# Shaping a minibinder against Treponema MntR

A histidine on a helix of MntR, a transcriptional regulator from Treponema, marked the site in this study. Its ring, capable of both hydrogen bonding and nonpolar contact, lay near a valine and an isoleucine, with a second helix and a loop close by.

Target sequence: MPEKKTEASLAFSRTRADHAVEILEDYTEVIAKIIKNNGSCRVMDLARHFGVSHVSVIQVLQRLKSNGFILNEPHKPIILTEKGRVFANECAKRHSIVYNFLLKIGVSEKTAVMDSEGLEHHISPETLECMKNFLSEH

Starting binder, 85 residues: SPNYVQPVLGFFASPGEFGSIAEEIEFVKRAIKLTKEQMAAVRASDELSEEEKEQQLDDLQELLNLLEQALDEVQDALAEQEAAQ

Predicted structure:
Amino acid sequence: MPEKKTEASLAFSRTRADHAVEILEDYTEVIAKIIKNNGSCRVMDLARHFGVSHVSVIQVLQRLKSNGFILNEPHKPIILTEKGRVFANECAKRHSIVYNFLLKIGVSEKTAVMDSEGLEHHISPETLECMKNFLSEH
Amino acid sequence: SPNYVQPVLGFFASPGEFGSIAEEIEFVKRAIKLTKEQMAAVRASDELSEEEKEQQLDDLQELLNLLEQALDEVQDALAEQEAAQ
């Protein structure tokens, strides 16, 4: 989508590696949500959610397996490992910190939803820690 | 060292768009066949250590599991399409 140009104006951080990590984060969070809501997650569930083919989903799932985030068995639903659950939780917490920081500084809810989605994958650990500390002090 | 996982991952690269459920089924079947061939090649390799064989077979088995799940799901989708007629 054209918003890569806007995110490039963030000046310092857009790389192929950052985009690749963004995909892993998105998939792991969605897998955790689907398991929580439906009890299980299958390749088709992810294909439907992201609007992509089963083959495209499998490529990302192999990367998640390589990172130790998932397991699977023949003809069975995808399983999050403990590492995968921790990773999904960390991503969800980061989203919450960024979103609430935007609200706290006066951004409207609608705008904060959109901007947190655009920012959360590209915020350095230092900036995130500052946001977190701000929220705890105010 | 030879990487028998990479040819399977490369097969997925830019798979194109499928014009039908049947086309996706055939693509997944070809991926399954290739994955099984690579597993046989890993087992037969004289160039990999036992640790390397174990790791590559694990990776290929995980791909195979995902592909077999996908095949079941796409075949179910085709059956549903036919039943809706």
């Amino acid at each position: 989508m054209p918003e890569k140009k806007t995110e490039a104006s963030l000046a310092f951080s857009r790389t192929r590696a950052d985009h690749a990590v963004e995909i892993l984060e998105d998939y792991t969070e969605v897998i955790a949500k689907i398991i929580k809501n439906n009890g299980s997650c299958r390749v088709m569930d992810l294909a439907r959610h992201f609007g992509v083919s089963h083959v495209s989903v499998i490529q990302v799932l192999q990367r998640l397996k390589s990172n130790g985030f998932i397991l699977n068995e023949p003809h069975k639903p995808i399983i999050l490992t403990e590492k995968g659950r921790v990773f999904a939780n960390e991503c969800a917490k980061r989203h919450s910190i960024v979103y609430n920081f935007l609200l706290k500084i006066g951004v409207s809810e609608k705008t904060a939803v959109m901007d947190s989605e655009g920012l959360e994958h590209h915020i350095s650990p230092e900036t995130l820690e500052c946001m977190k500390n701000f929220l705890s002090e105010h | 060292s030879p990487n028998y996982v990479q040819p399977v991952l490369g097969f997925f690269a830019s798979p194109g768009e499928f014009g039908s459920i049947a086309e996706e089924i055939e693509f997944v079947k070809r991926a399954i066949k290739l994955t099984k061939e690579q597993m046989a090649a890993v087992r037969a390799s004289d160039e990999l250590s036992e640790e390397e064989k174990e790791q590559q077979l694990d990776d290929l088995q995980e791909l195979l599991n995902l592909l077999e799940q996908a095949l079941d799901e796409v075949q179910d989708a085709l059956a549903e399409q036919e039943a809706a007629q």

Every structure and every verdict on binding here came from computation, and none from experiment.

The binder met the target's H54 helix with three helices and a loop. Helix 3 also reached target V43 and M44 and the target loop around N72. Each round mutated the running best and was judged against it.

## Along the H54 helix

Round 1 introduced E24R in helix 2, where the glutamate made hydrogen bonds to the backbone and ring of target H54. The predicted effect was negative, and the starting design remained the running best. The variant could not be placed reliably on the target. Arginine donates hydrogen bonds where glutamate accepts them, a likely mismatch.

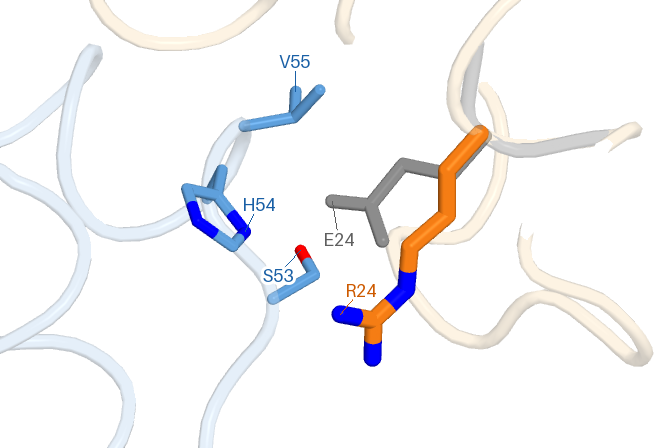
E24R is overlaid on the earlier pose, with the old side chain gray, the new one orange and target S53, H54 and V55 blue. Here and below, any dashes link polar atoms that lie close in one sampled model; the text counts only contacts that most of the models share.

In round 2, F12L replaced a helix 1 phenylalanine that lay against target V55, I58 and Q59. The mutation had a positive predicted effect and was carried forward. Leucine touched only Q59, preserving a backbone hydrogen bond to it, while binder P15 lost contact with target V55. These losses did not explain the gain.

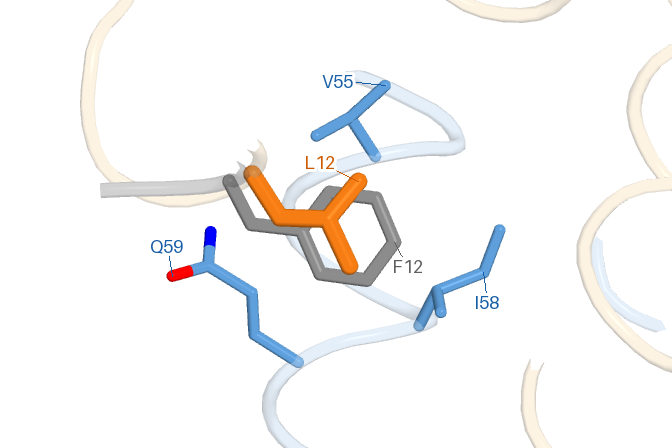
F12L is shown beside target V55, I58 and Q59.

Round 3 tested E24Q, at a glutamate still bonded to the backbone of target H54. Its predicted effect was strongly negative, and E24 stayed. No dependable binding mode emerged. Because glutamine is similar in size but uncharged, the result suggested a need for the carboxylate itself.

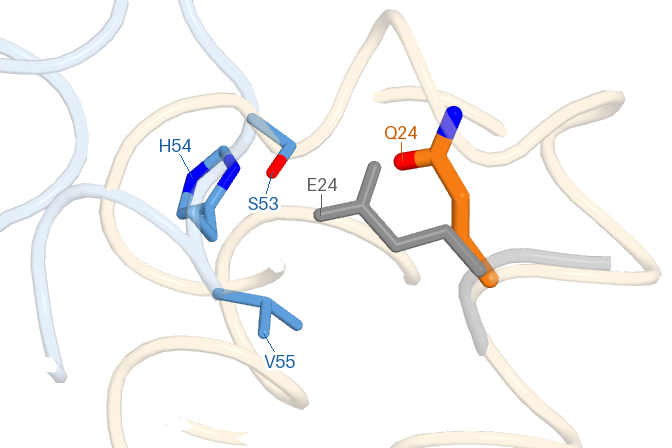
E24Q is superimposed on the earlier pose near target S53, H54 and V55.

Round 4 combined L12A, E24F and F27W, at residues contacting target Q59, H54 and V55, respectively. The set was discarded after a large negative predicted effect. Its position on the target was uncertain. Loss of E24 was a plausible cause, although the other mutations may have contributed.

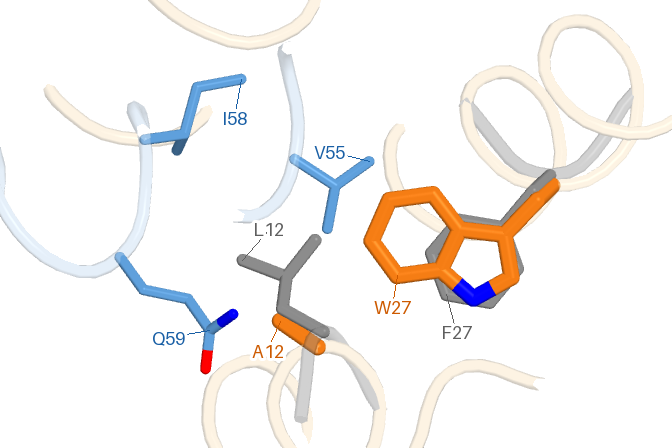
L12A and F27W are overlaid on the earlier pose beside target V55, I58 and Q59.

## Around V43, M44 and H54

Round 5 made E73Q in helix 3. This binder glutamate rested against target V43 and M44 and formed hydrogen bonds with H54 and the M44 backbone. The predicted effect was negative, so the glutamate was kept. The complex could not be modelled with confidence. A charged carboxylate probably accepted the backbone hydrogen bond better than an amide could.

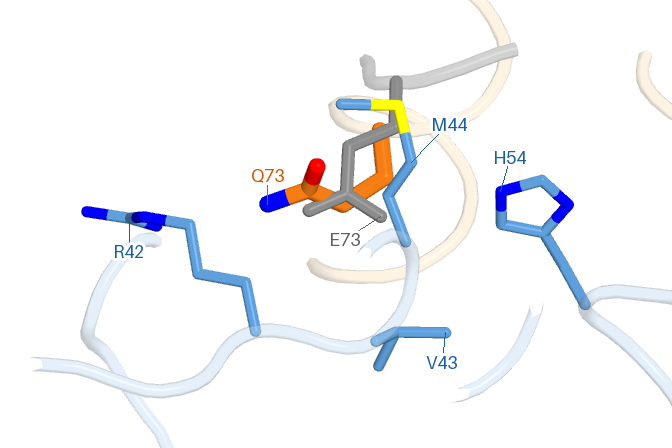
E73Q appears with target R42, V43, M44 and H54.

Round 6 repeated E24R, now alongside L12, again replacing the partner of the target H54 backbone. This time the negative predicted effect was large, and the running best stood. Placement was once more unreliable, consistent with a need for an acidic side chain.

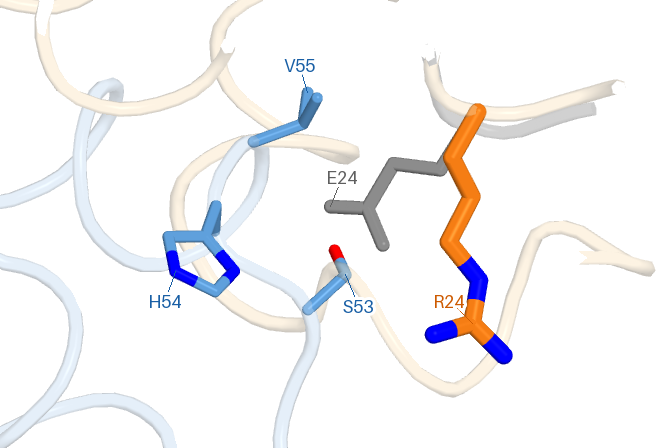
E24R is laid over the earlier pose at target S53, H54 and V55.

In round 7, Q69L altered a helix 3 glutamine that touched target V43 and bonded to the backbones of V43 and K76. A negative predicted effect ruled the mutation out. No trustworthy arrangement was found. Leucine's side chain cannot form those bonds, but its shape could equally have been at fault.

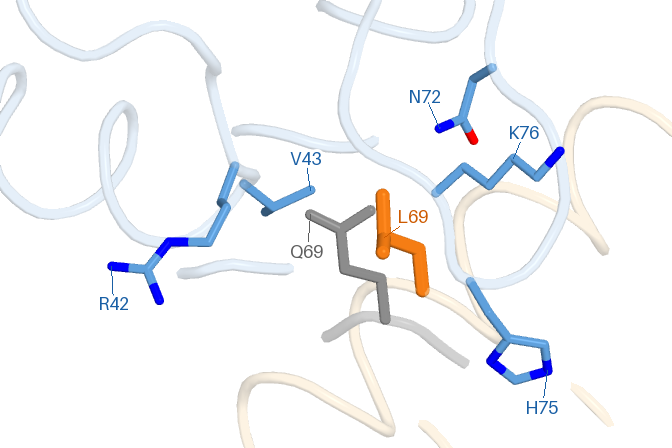
Q69L is shown among target R42, V43, N72, H75 and K76.

## Helix 3, from the N72 loop to H54

Round 8 tried N65K, where the binder's asparagine bonded to the backbone of target N72 and lay against target E73 and P74. The predicted effect was neutral, and N65 remained. Lysine formed hydrogen bonds to target N72 and the backbones of target E73 and K76, and binder E62 gained a salt bridge to target K65. Binder Q69, however, lost its bonds to the target backbone, so gains and losses may have cancelled.

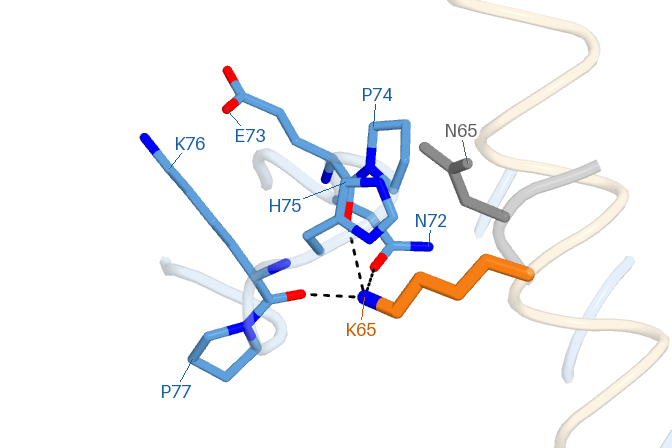
N65K faces the target loop from N72 to P77.

Round 9 introduced V74L at a binder valine touching target H54. The predicted effect was strongly positive, making this variant the running best. Leucine kept the H54 contact, and binder E24 gained one with target S53. The longer side chain probably fitted more closely against the histidine ring.

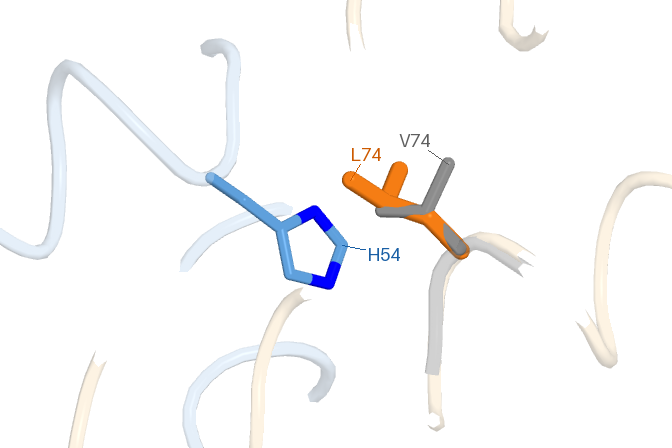
V74L is shown next to target H54.

Round 10 joined F18W, E62H and L74P. Loop residue F18 had touched target S53 and V55, E62 had paired with target K65, and L74 had met target H54. Together the mutations had a negative predicted effect and were dropped. Binder H62 bonded to target Q62 and N72, but W18 kept only V55, and P74 scarcely reached H54. Hydrogen bonds from binder L12 to target Q59 and binder E24 to target V55 also disappeared. Proline may have disturbed helix 3, though its contribution was not isolated.

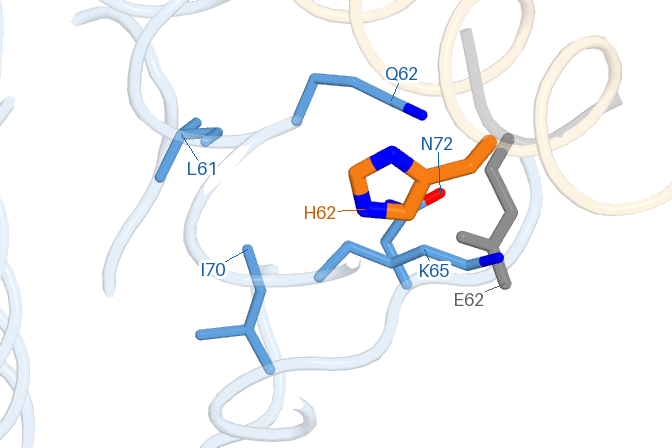
E62H appears among target L61, Q62, K65, I70 and N72.

Round 11 brought Q38N in helix 2 together with D59E and E62F in helix 3. Of the old residues, only E62 had a steady target partner, K65. The predicted effect was positive, and all three entered the running best. Binder F62 lay against target L61, Q62, K65, I70 and N72, whereas E59 only grazed target Q62 and N38 made no lasting contact. Broad aromatic packing may have outweighed the lost salt bridge, but credit belonged to the set.

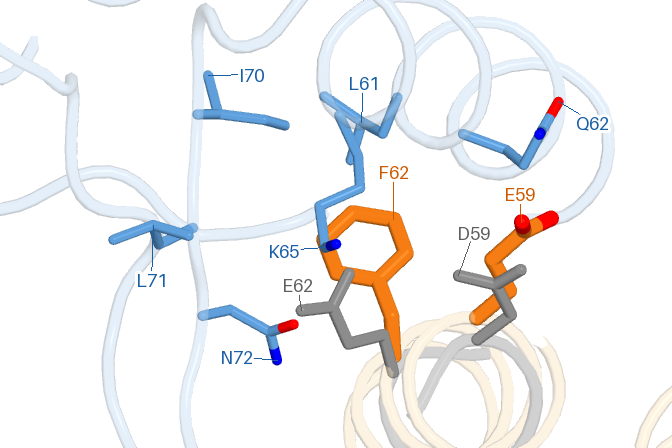
E62F and D59E are shown with target L61, Q62, K65, I70, L71 and N72.

## Across V55, M44 and the neighbouring loop

Round 12 combined A13S, F27Y and N65S. Binder A13, in helix 1, had brushed target Q59, while F27 and N65 had contacted target V55 and P74. With an essentially neutral predicted effect, none was retained. S13 remained marginal, Y27 hardly met V55, and S65 bonded to target N72 and the backbone of target E73. New polar contacts may have offset weaker packing.

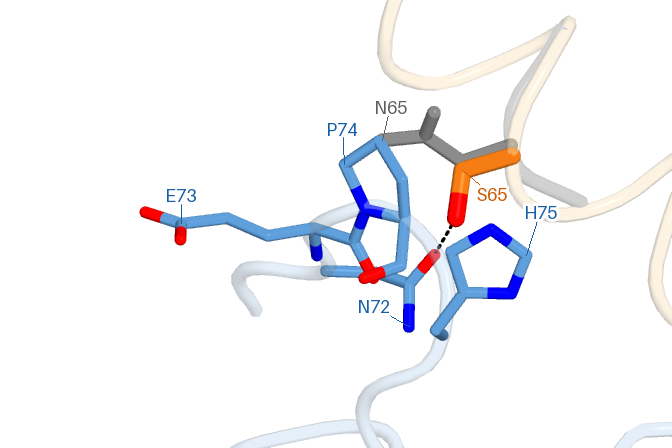
N65S sits beside target N72, E73, P74 and H75.

Round 13 made E24M, E73L and A77V. Binder E24 had bonded to the backbones of target H54 and V55, and binder E73 to target H54 and the M44 backbone. A77, in helix 3, had only skimmed M44. The predicted effect was strongly negative, leaving the running best unchanged. No credible complex resulted, probably because nonpolar side chains could not replace the glutamates' hydrogen bonds.

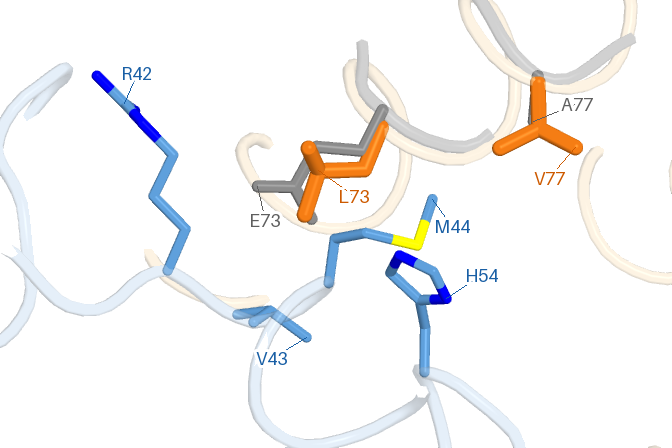
E73L and A77V are overlaid on the earlier pose near target R42, V43, M44 and H54.

Round 14 placed Q55E, Q69I and D72E in helix 3. Only Q69 had steady contacts, touching target R42 and V43 and bonding to the V43 backbone. The predicted effect was neutral, and the set was not adopted. Isoleucine made only glancing contact with target V43, N72 and K76. The glutamine's hydrogen bond thus seemed dispensable in this background, a caution against blaming lost bonds alone for the Q69L result.

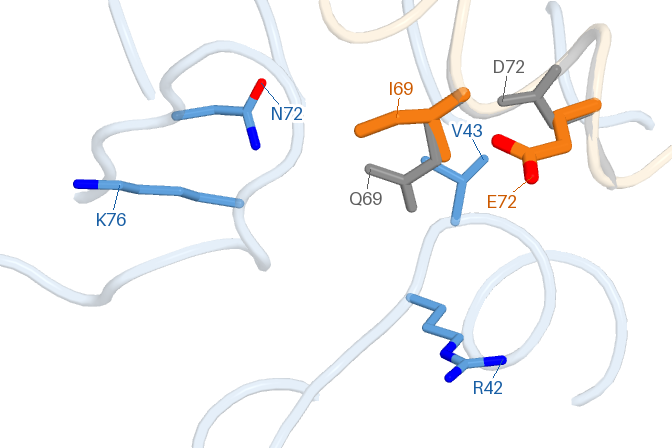
Q69I and D72E appear with target R42, V43, N72 and K76.

## Beside target Q62

Round 15 tested L9M at a helix 1 leucine resting on target Q62. Its predicted effect was negligible, and L9 stayed. Methionine preserved the contact, while binder L12 gained one with target V55. Either nonpolar side chain apparently sufficed.

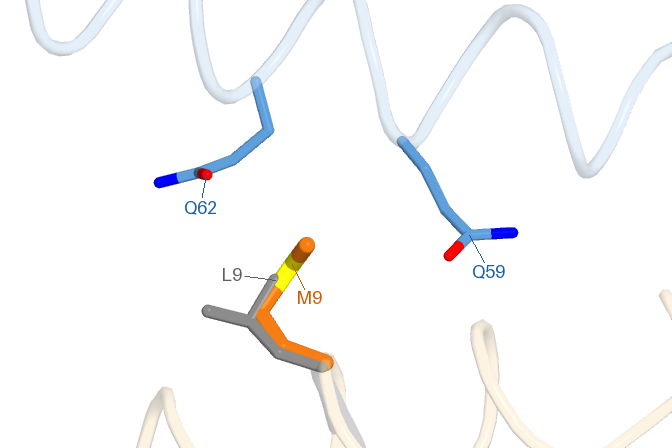
L9M is shown near target Q59 and Q62.

In round 16, F62L replaced the binder ring that spanned target L61, Q62, K65, I70 and N72. The predicted effect was neutral, so F62 was retained. Leucine touched only Q62 and K65, suggesting that the ring's wider reach was unnecessary and a smaller nonpolar group could serve.

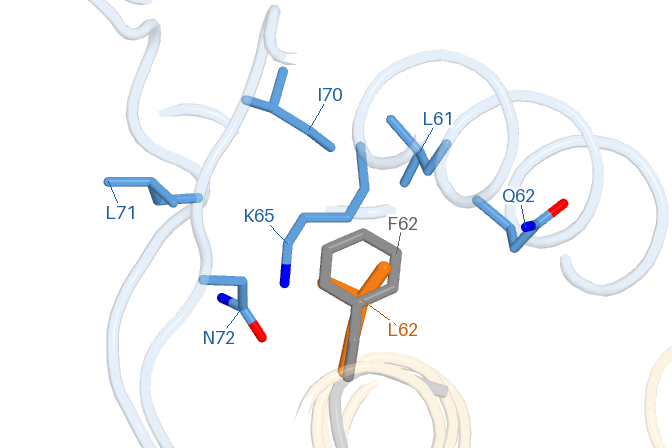
F62L is shown among target L61, Q62, K65, I70, L71 and N72.

## The whole interface

The overall best design, from round 11, carried F12L, Q38N, D59E, E62F and V74L. Relative to the start, their combined predicted effect was strongly positive, and the interface was modelled with confidence.

Final sequence: SPNYVQPVLGFLASPGEFGSIAEEIEFVKRAIKLTKENMAAVRASDELSEEEKEQQLDELQFLLNLLEQALDELQDALAEQEAAQ

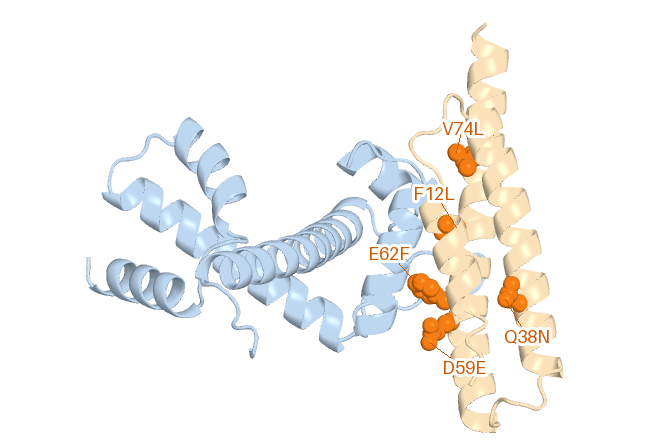
The final complex shows the target in pale blue and the binder in pale orange, with side chains that differ from the start as orange spheres.

The predictions favored glutamates at binder positions 24 and 73, accepting hydrogen bonds from the target backbone at H54, V55 and M44. They preferred leucine to valine at position 74, against target H54, and leucine to phenylalanine at position 12. Phenylalanine or leucine served at position 62, and leucine or methionine at position 9, while position 65 tolerated different polar residues. Binder L66 and L67 covered target I58 but were never varied.

The predictions argued against replacing either glutamate with an uncharged residue, placing arginine at position 24 or using leucine at position 69. Less certainly, they also disfavored proline in helix 3 beside the target's histidine.